The binder covered a surface made of a helix, the loop after it and a nearby strand on a Sphingomonas toxin of the RelE/ParE family, part of a type II toxin-antitoxin system.

Target sequence: MPSLRTCCAKSSRRYPASMAELRLSGAARRDLREIRREGVRLHGDAASEAYLLGLDRLFALLRQQPFAGQARAEFRQSMRSLSHRPHRILYHVEGNTVIIDRILHQARDVGRALREDQ

The starting minibinder, 91 residues long: MKLKLKILQEDKIDDDNAVRIYKVLNGELPGAQAIVQYTKSDLEAPEPVKLSAVFLFPNGKDITLDVPVDPKKNEVDVSDEDFEKLKKLAQ

The predicted pose of the binder on its target:
Amino acid sequence: MPSLRTCCAKSSRRYPASMAELRLSGAARRDLREIRREGVRLHGDAASEAYLLGLDRLFALLRQQPFAGQARAEFRQSMRSLSHRPHRILYHVEGNTVIIDRILHQARDVGRALREDQ
Amino acid sequence: MKLKLKILQEDKIDDDNAVRIYKVLNGELPGAQAIVQYTKSDLEAPEPVKLSAVFLFPNGKDITLDVPVDPKKNEVDVSDEDFEKLKKLAQ
């Protein structure tokens, strides 16, 4: 019989938590293509690449902390946003997956943009 | 009231933008974190800047407050009303 001293340490974490999965909606992928196109046209390839790398770093942050963005229930119940000026990343969380819904210029009406995709 | 913060993580997004994740150092808000996006201008400002801060609690609740943030002193200035909201969410 094992002793009363337990060998199991299941009450404490022994490994780092896994990062969330991250997926882009079809609309977000289109938004990225438009952002790349505009950036190259206005600022050249190098500047556009640097801007997109910054966006990718924010995606990595969201995988580590899905709730890092501001809650935006006024758009949708579970919608959140994170700034990457002049754009906003609009996303929501489903289980352990971050879904990037849109990446919109901050001057755009978010409600209208979301309805147009429906 | 001023809430003291401890930097847990800082991500430099590009030359002009960073994100900080903080531990909130207040015994009435156990385990609370604050997340703030900064521009370079915000980090270099001589005075506290009103920014959106996302407060996260271990119970899974969160709230966003627009509050003066001092990134050099690692402080955020929260009204008495907002502090009461934070305490209720922390429970």
């Amino acid at each position: 019989m094992p002793s009363l001293r337990t060998c199991c340490a299941k009450s404490s974490r022994r490994y780092p938590a896994s990062m969330a999965e991250l997926r882009l909606s079809g609309a977000a992928r289109r938004d990225l293509r438009e952002i790349r196109r505009e950036g190259v046209r206005l600022h050249g390839d190098a500047a556009s690449e640097a801007y997109l790398l910054g966006l990718d770093r924010l995606f990595a942050l969201l995988r580590q902390q899905p709730f890092a963005g501001q809650a935006r229930a006024e758009f949708r119940q579970s919608m959140r946003s994170l700034s990457h000026r002049p754009h906003r990343i609009l996303y929501h969380v489903e289980g352990n997956t971050v879904i990037i819904d849109r990446i919109l210029h901050q001057a755009r009406d978010v409600g209208r943009a979301l309805r147009e995709d429906q | 009231m001023k809430l003291k913060l401890k930097i847990l993580q800082e991500d430099k997004i590009d030359d002009d933008n960073a994100v900080r994740i903080y531990k909130v150092l207040n015994g009435e808000l156990p385990g609370a974190q604050a997340i703030v996006q900064y521009t370079k201008s915000d980090l270099e400002a001589p005075e506290p800047v009103k920014l959106s801060a996302v407060f996260l609690f271990p119970n899974g609740k969160d709230i966003t407050l627009d509050v003066p943030v001092d990134p050099k002193k690692n402080e955020v200035d929260v009204s008495d009303e907002d502090f009461e909201k934070l305490k209720k969410l922390a429970q």

The binder met this surface mainly with its strands. Its Ile13 and Val19 lay against the target helix, which presented Gly54, Arg57, Leu58 and Leu61. Its Ile35, Val54, Leu56 and Thr64 covered the target loop from Gln65 to Gln70, while its Gln37 and Asp62 reached the target strand. Nothing was measured in a laboratory: structures and effects alike were computed predictions. Each variant was compared with the parent sequence, the best design up to that point, and every substitution was in the binder.

The first variant combined Gln9 to Phe, Ile35 to Val and Asp62 to Gly. Gln9 had hydrogen-bonded to target Gln64, Ile35 had rested on target Ala68, and Asp62 had formed a salt bridge with target Arg80. Predicted binding was much weaker. The binder could not be placed reliably, so no new contacts could be read, though removing two polar partners while trimming a hydrophobic one was a plausible cause.

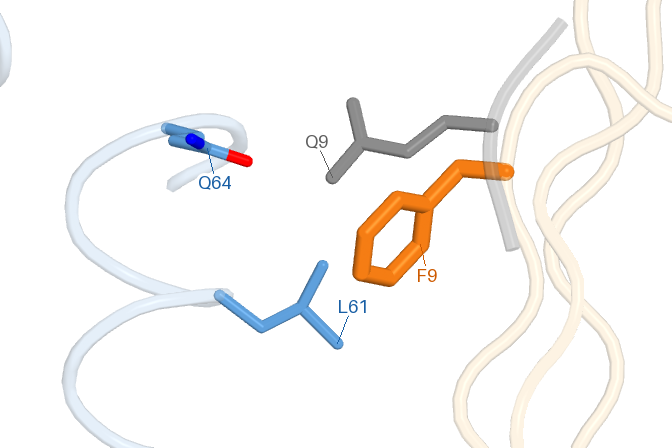
Gln9 to Phe beside target Leu61 and Gln64, with the old side chain in gray, the new one in orange and target residues in blue. Dashes in these pictures mark polar contacts in a single prediction; the text counts only contacts that most of the models share.

Gln33 to His and Leu56 to Tyr changed two neighbors of target Gln65, which Gln33 had grazed and Leu56 had pressed against. This variant ranked far lower and gave no dependable complex. Tyrosine may have been too bulky for the leucine's place.

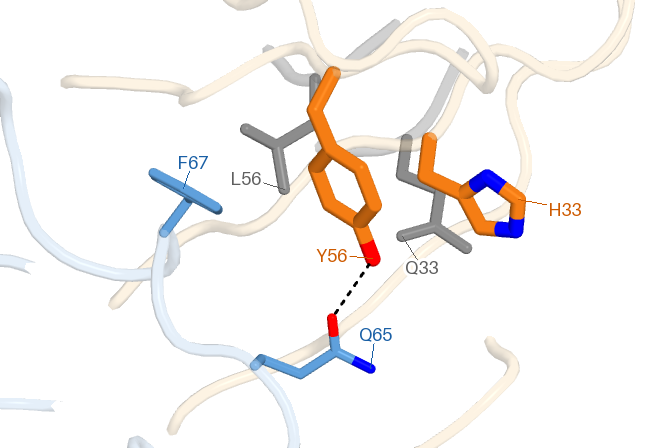
Leu56 to Tyr and Gln33 to His near target Gln65 and Phe67.

Next came Asp11 to Tyr, Val19 to Ile and Asp62 to Ile. Target Leu61 had been touched lightly by Asp11 and more fully by Val19, while Asp62 had paired with target Arg80. The predicted effect was strongly negative, and the binder's position became uncertain. Enlarging two side chains around one leucine could have crowded the helix.

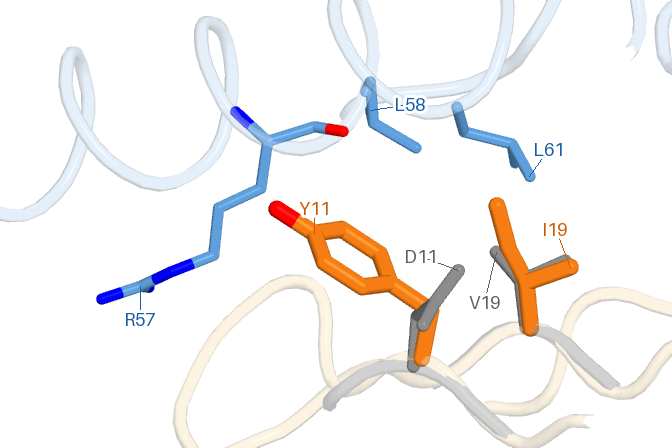
Asp11 to Tyr and Val19 to Ile, overlaid on the parent pose, with target Arg57, Leu58 and Leu61.

Asp11 to His, Ile13 to Ala and Lys23 to Glu were made together. Asp11 had skimmed target Leu61, and Lys23 had made no consistent contact. Ile13 had covered target Gly54, Arg57 and Leu58, with a hydrogen bond from its backbone to that arginine. Predicted binding was stronger, and this variant became the parent sequence. His11 now lay against target Leu61, while Ala13 kept the backbone bond and the contacts with target Gly54 and Leu58. Glu23 found no steady partner. Binder Asn17 gained packing and a hydrogen bond with target His84, plus a bond to the backbone of target Arg85, although binder Gln9 lost its hydrogen bond. Removing a charge beside a leucine and shrinking residue 13 may have let the strands settle better, but neither change was tested alone.

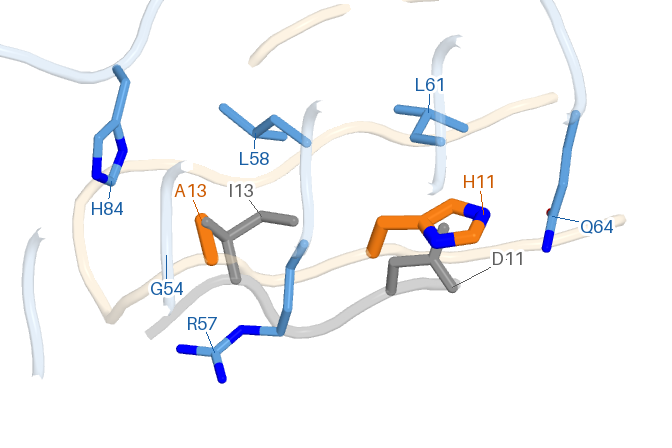
Ile13 to Ala and Asp11 to His with target Gly54, Arg57, Leu58 and Leu61.

The following variant carried Asp14 to Ser and Asp62 to Pro. Asp14 had only brushed target His84, whereas Asp62 had held the salt bridge to target Arg80. The pair was predicted to strengthen binding greatly and was carried forward into the parent sequence. Pro62 sat against target Phe67, and Ser14 had no lasting contact. Binder Ser52 and Leu56 gained packing against target Gln70 and Gln65, respectively. Binder Asn17 bonded to the backbone of target Ser83, giving up its packing on target His84 and its bond to target Arg85. Proline pairs well with aromatic rings and stiffens loops, which may have outweighed the salt bridge, although Ser14 could also have contributed.

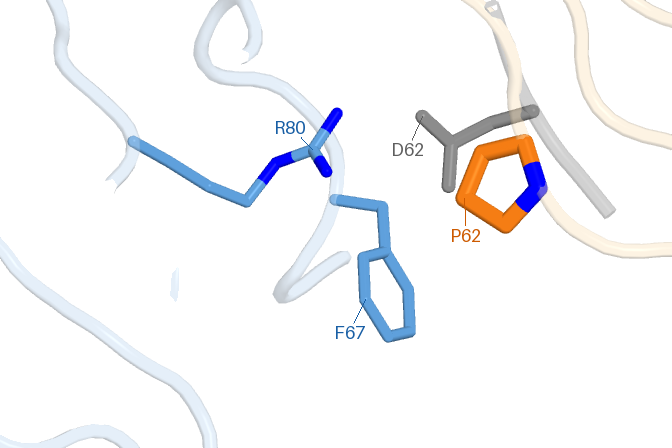
Asp62 to Pro with target Phe67 and Arg80.

Ile35 to Gly and Val54 to Leu both faced the target loop, where Ile35 had contacted target Gln65 and Ala68, and Val54 target Gln70. Predicted binding fell sharply, and no trustworthy arrangement emerged. Glycine removes side-chain packing and suits strands poorly, while leucine may have overfilled the valine's space.

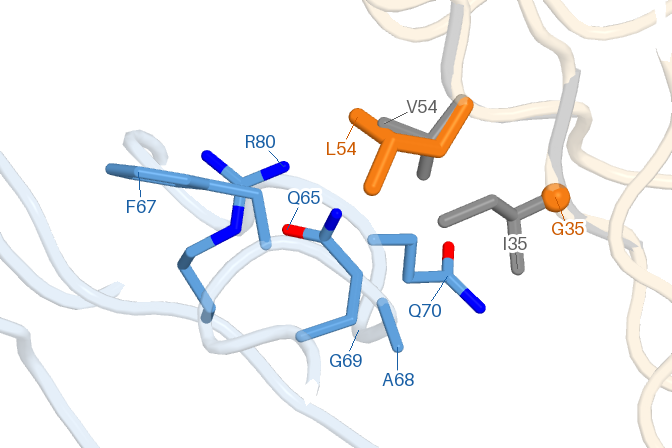
Val54 to Leu and Ile35 to Gly, overlaid on the parent pose, with target Gln65, Ala68 and Gln70.

Ser52 to Pro was paired with Pro62 to Ile. Ser52 had both touched and hydrogen-bonded to target Gln70, and Pro62 had leaned on target Phe67. The ranking was essentially unchanged, so the parent sequence stayed. Both new residues packed against the same partners, but the serine's hydrogen bond disappeared, as did the packing by binder Val54 and Leu56. Target Phe67 apparently accepted a nonpolar neighbor other than proline.

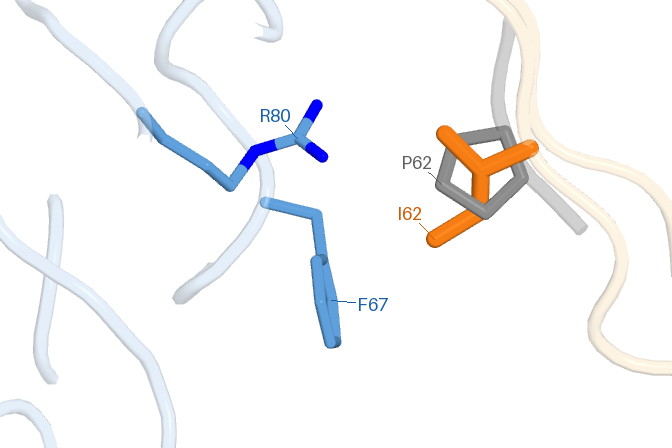
Pro62 to Ile with target Phe67 and Arg80.

Another variant joined Ala13 to His, Ile21 to Phe and Thr39 to Gln. Ala13 had sat on target Gly54 and Leu58, while Ile21 and Thr39 had just reached target Leu61 and Arg85, respectively. It ranked lower. His13 kept target Leu58 and engaged target His84 and the Ser83 backbone, but lost target Gly54 and the backbone bond to target Arg57. Phe21 packed against target Leu61 and Gln65, and Gln39 against target Arg85, while the contacts of binder Asn17, Ile35 and Gln37 shifted. The larger side chains seemed to gain contacts at the expense of the existing fit.

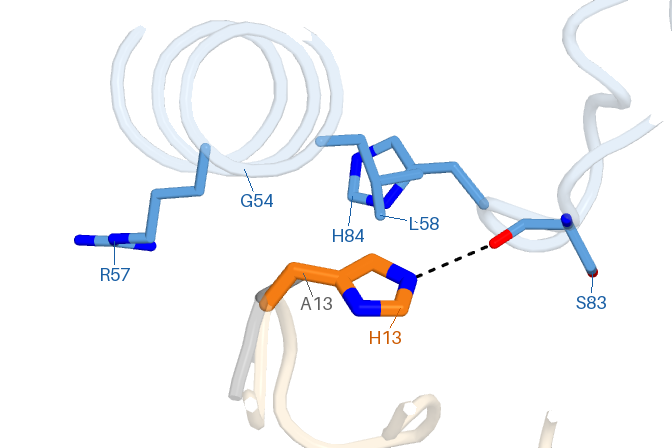
Ala13 to His among target Gly54, Arg57, Leu58, Ser83 and His84.

Lys12 to Arg and Ala13 to Ser altered adjacent residues near target Arg57, which Lys12 had grazed and the Ala13 backbone had bonded to. The predicted effect was negative. Arg12 stayed as marginal as the lysine. Ser13 kept the alanine's packing but hydrogen-bonded to target His84, and the bond to target Arg57 was lost. As with histidine, a polar side chain may have drawn this position toward a less useful partner.

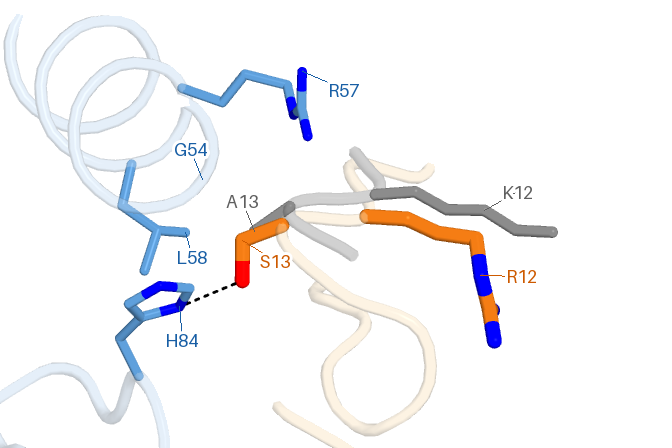
Ala13 to Ser and Lys12 to Arg with target Gly54, Arg57, Leu58 and His84.

Asn17 to Ala and Ser52 to Ala replaced residues that had hydrogen-bonded to the target's Ser83 backbone and Gln70, respectively. Together they were predicted to weaken binding. Ala17 had no regular contact, and Ala52 touched target Gln70 without bonding. Since the Pro52 variant had shed the serine's bond at no evident cost, the asparagine was the likelier source of the decline.

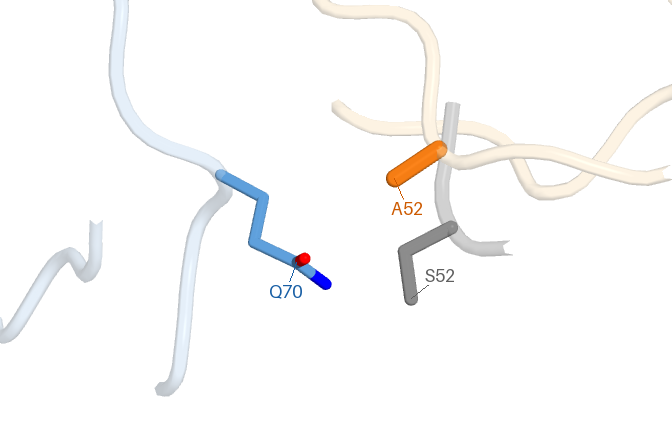
Ser52 to Ala beside target Gln70.

Ala13 to Val, Gln37 to Ala and Leu56 to Phe spanned the site. Ala13 had faced the target helix and Leu56 target Gln65, while Gln37 had lain across target Leu82 and Ser83, bonding to the latter's backbone. Predicted binding was far weaker, with no well-defined complex. Alanine could not supply the glutamine's side-chain bond, and added bulk at the other positions may have compounded the loss.

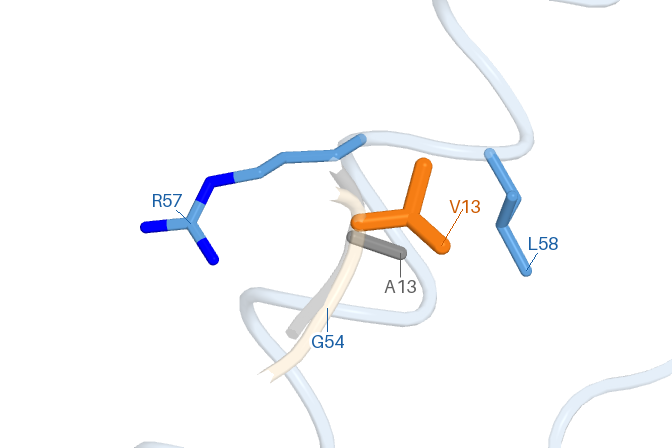
Ala13 to Val, overlaid on the parent pose, with target Gly54, Arg57 and Leu58.

Gln9 to Arg came with Gln37 to Tyr. In this parent sequence Gln9 was again bonded to target Gln64, and Gln37 held the backbone of target Ser83. The variant ranked far lower, and its placement was unresolved. A rigid ring probably could not reproduce glutamine's bonding geometry, though the new positive charge might also have mattered.

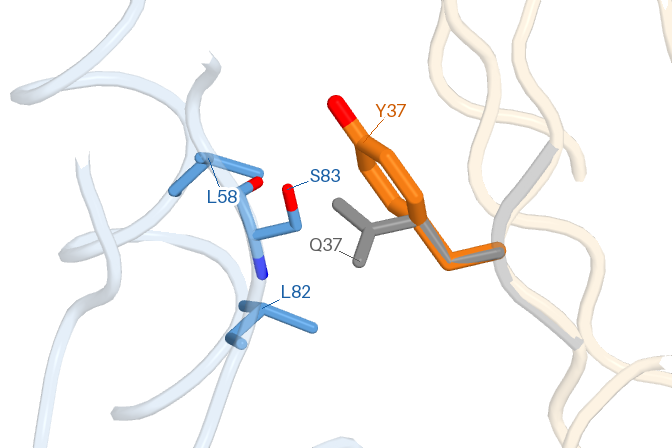
Gln37 to Tyr, overlaid on the parent pose, with target Leu58, Leu82 and Ser83.

Asn17 to His, Pro62 to Ser and Thr64 to Trp followed. Asn17 had bonded to target Ser83, Pro62 had met target Phe67, and Thr64 had touched target Gln70 while bonding to the backbone of target Ala71. The predicted effect was large and negative. No reliable structure showed why, but each substitution could have disturbed a separate anchor.

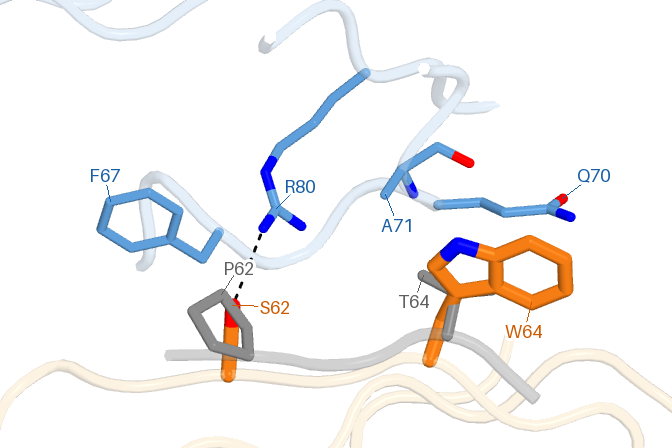
Thr64 to Trp and Pro62 to Ser with target Phe67, Gln70, Ala71 and Arg80.

His11 to Phe, Gln37 to Tyr and Thr64 to Tyr replaced the histidine on target Leu61 and the residues bonded to the target backbone at Ser83 and Ala71. Predicted binding dropped steeply, leaving the contacts uncertain. The tyrosines may have been too large for sites so near the target's main chain.

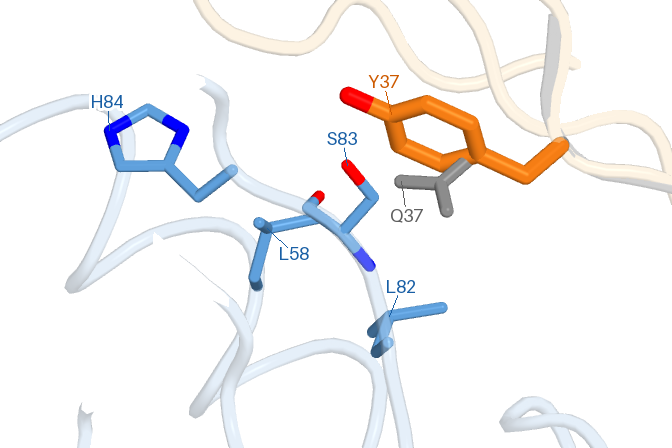
Gln37 to Tyr, overlaid on the parent pose, with target Leu82, Ser83 and His84.

Ala13 to Pro, Ser52 to Asn and Val54 to Ile changed the alanine on the target helix and two residues touching target Gln70. This combination ranked far below the parent sequence. Pro13 and Asn52 preserved their predecessors' contacts, but Ile54 moved to target Ala68 and Gly69. Binder Thr64 lost its packing and hydrogen bond, and binder Gln37 left target Leu82. The larger residue 54 may have displaced the target loop, or proline may have strained the binder's strand.

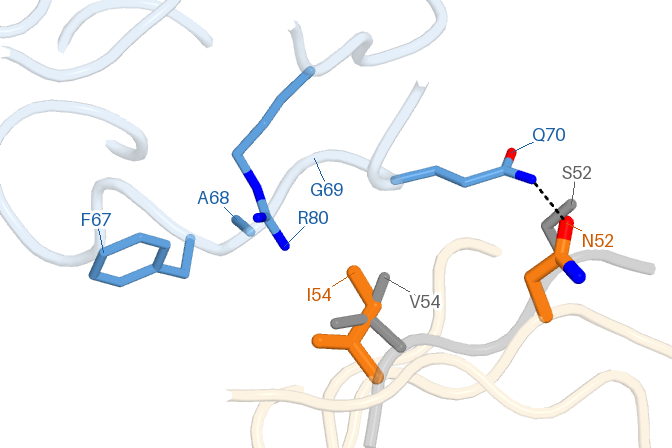
Val54 to Ile and Ser52 to Asn with target Ala68, Gly69 and Gln70.

Ala13 to Asp, Gln37 to Trp and Thr64 to Ser affected contacts with the target's helix, strand and loop, respectively. They were predicted to weaken binding greatly, and the complex could not be modelled with confidence. A charge beside target Leu58 and a bulky ring beside target Ser83 were both plausible liabilities.

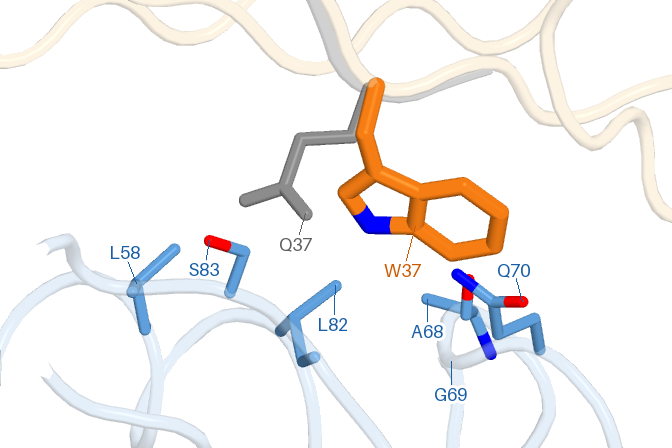
Gln37 to Trp, overlaid on the parent pose, with target Leu58, Leu82 and Ser83.

Gln9 to Tyr, Gln37 to Gly and Val54 to Leu replaced the respective partners of target Gln64, Ser83 and Gln70. Predicted binding was much weaker, with no clear docking position. Both larger and smaller replacements of Gln37 had accompanied steep declines, suggesting a need for its length and amide group, although other substitutions were always present.

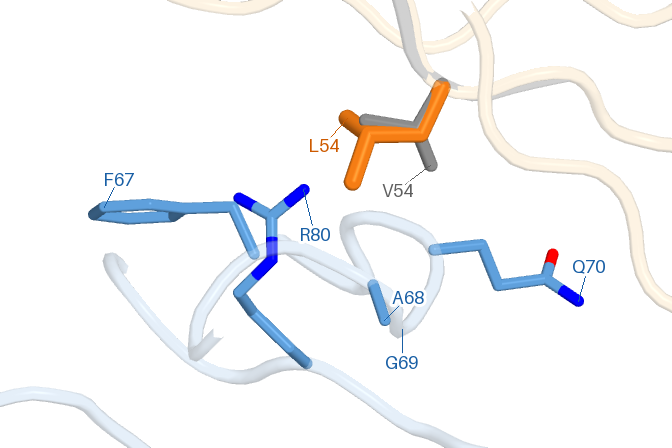
Val54 to Leu, overlaid on the parent pose, with target Ala68, Gly69 and Gln70.

Ala13 to Gly, Ile35 to Val and Thr64 to Arg were also combined. Ala13 had touched target Gly54 and Leu58, Ile35 target Gln65 and Ala68, and Thr64 target Gln70 and Ala71. The variant ranked far lower and yielded no credible pose. The smaller residues probably gave up packing, and the arginine may have been repelled by target Arg80.

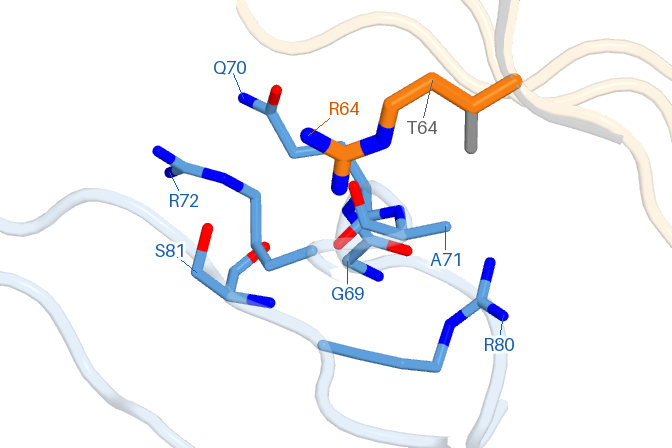
Thr64 to Arg, overlaid on the parent pose, with target Gln70, Ala71, Arg72 and Arg80.

The best design overall carried Asp11 to His, Ile13 to Ala, Asp14 to Ser, Lys23 to Glu and Asp62 to Pro. It ranked far above the starting design, and its interface was predicted with confidence.

Final sequence: MKLKLKILQEHKASDDNAVRIYEVLNGELPGAQAIVQYTKSDLEAPEPVKLSAVFLFPNGKPITLDVPVDPKKNEVDVSDEDFEKLKKLAQ

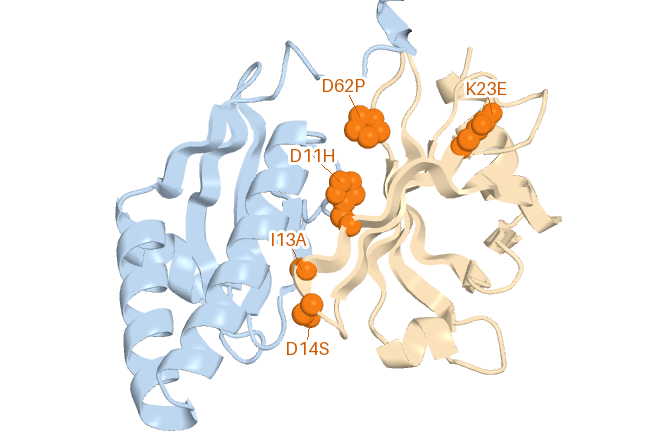
The whole final complex, with the target in pale blue, the binder in pale orange and the side chains that differ from the start as orange spheres.

Because substitutions always came in groups, the preferences at single positions remained inferences. Against the target helix, the predictions favored a small alanine at binder position 13, with its backbone bonded to target Arg57. They also favored His11 and Val19 on target Leu61, with Gln9 reaching target Gln64. Along the target strand, they favored amide side chains at binder positions 17 and 37, both bonding to the backbone of target Ser83.

Over the target loop, the favored binder residues were the moderately sized hydrophobic Ile35, Val54 and Leu56, and the small hydroxyl-bearing Thr64 and Ser52, of which the serine seemed more replaceable. A nonpolar residue at position 62, proline or possibly isoleucine, suited target Phe67. The predictions argued against polar or bulky residues at binder position 13, enlarging 54 or 56, shrinking 35, and replacing Gln37 or Thr64, whose compact polar side chains reached the target's backbone.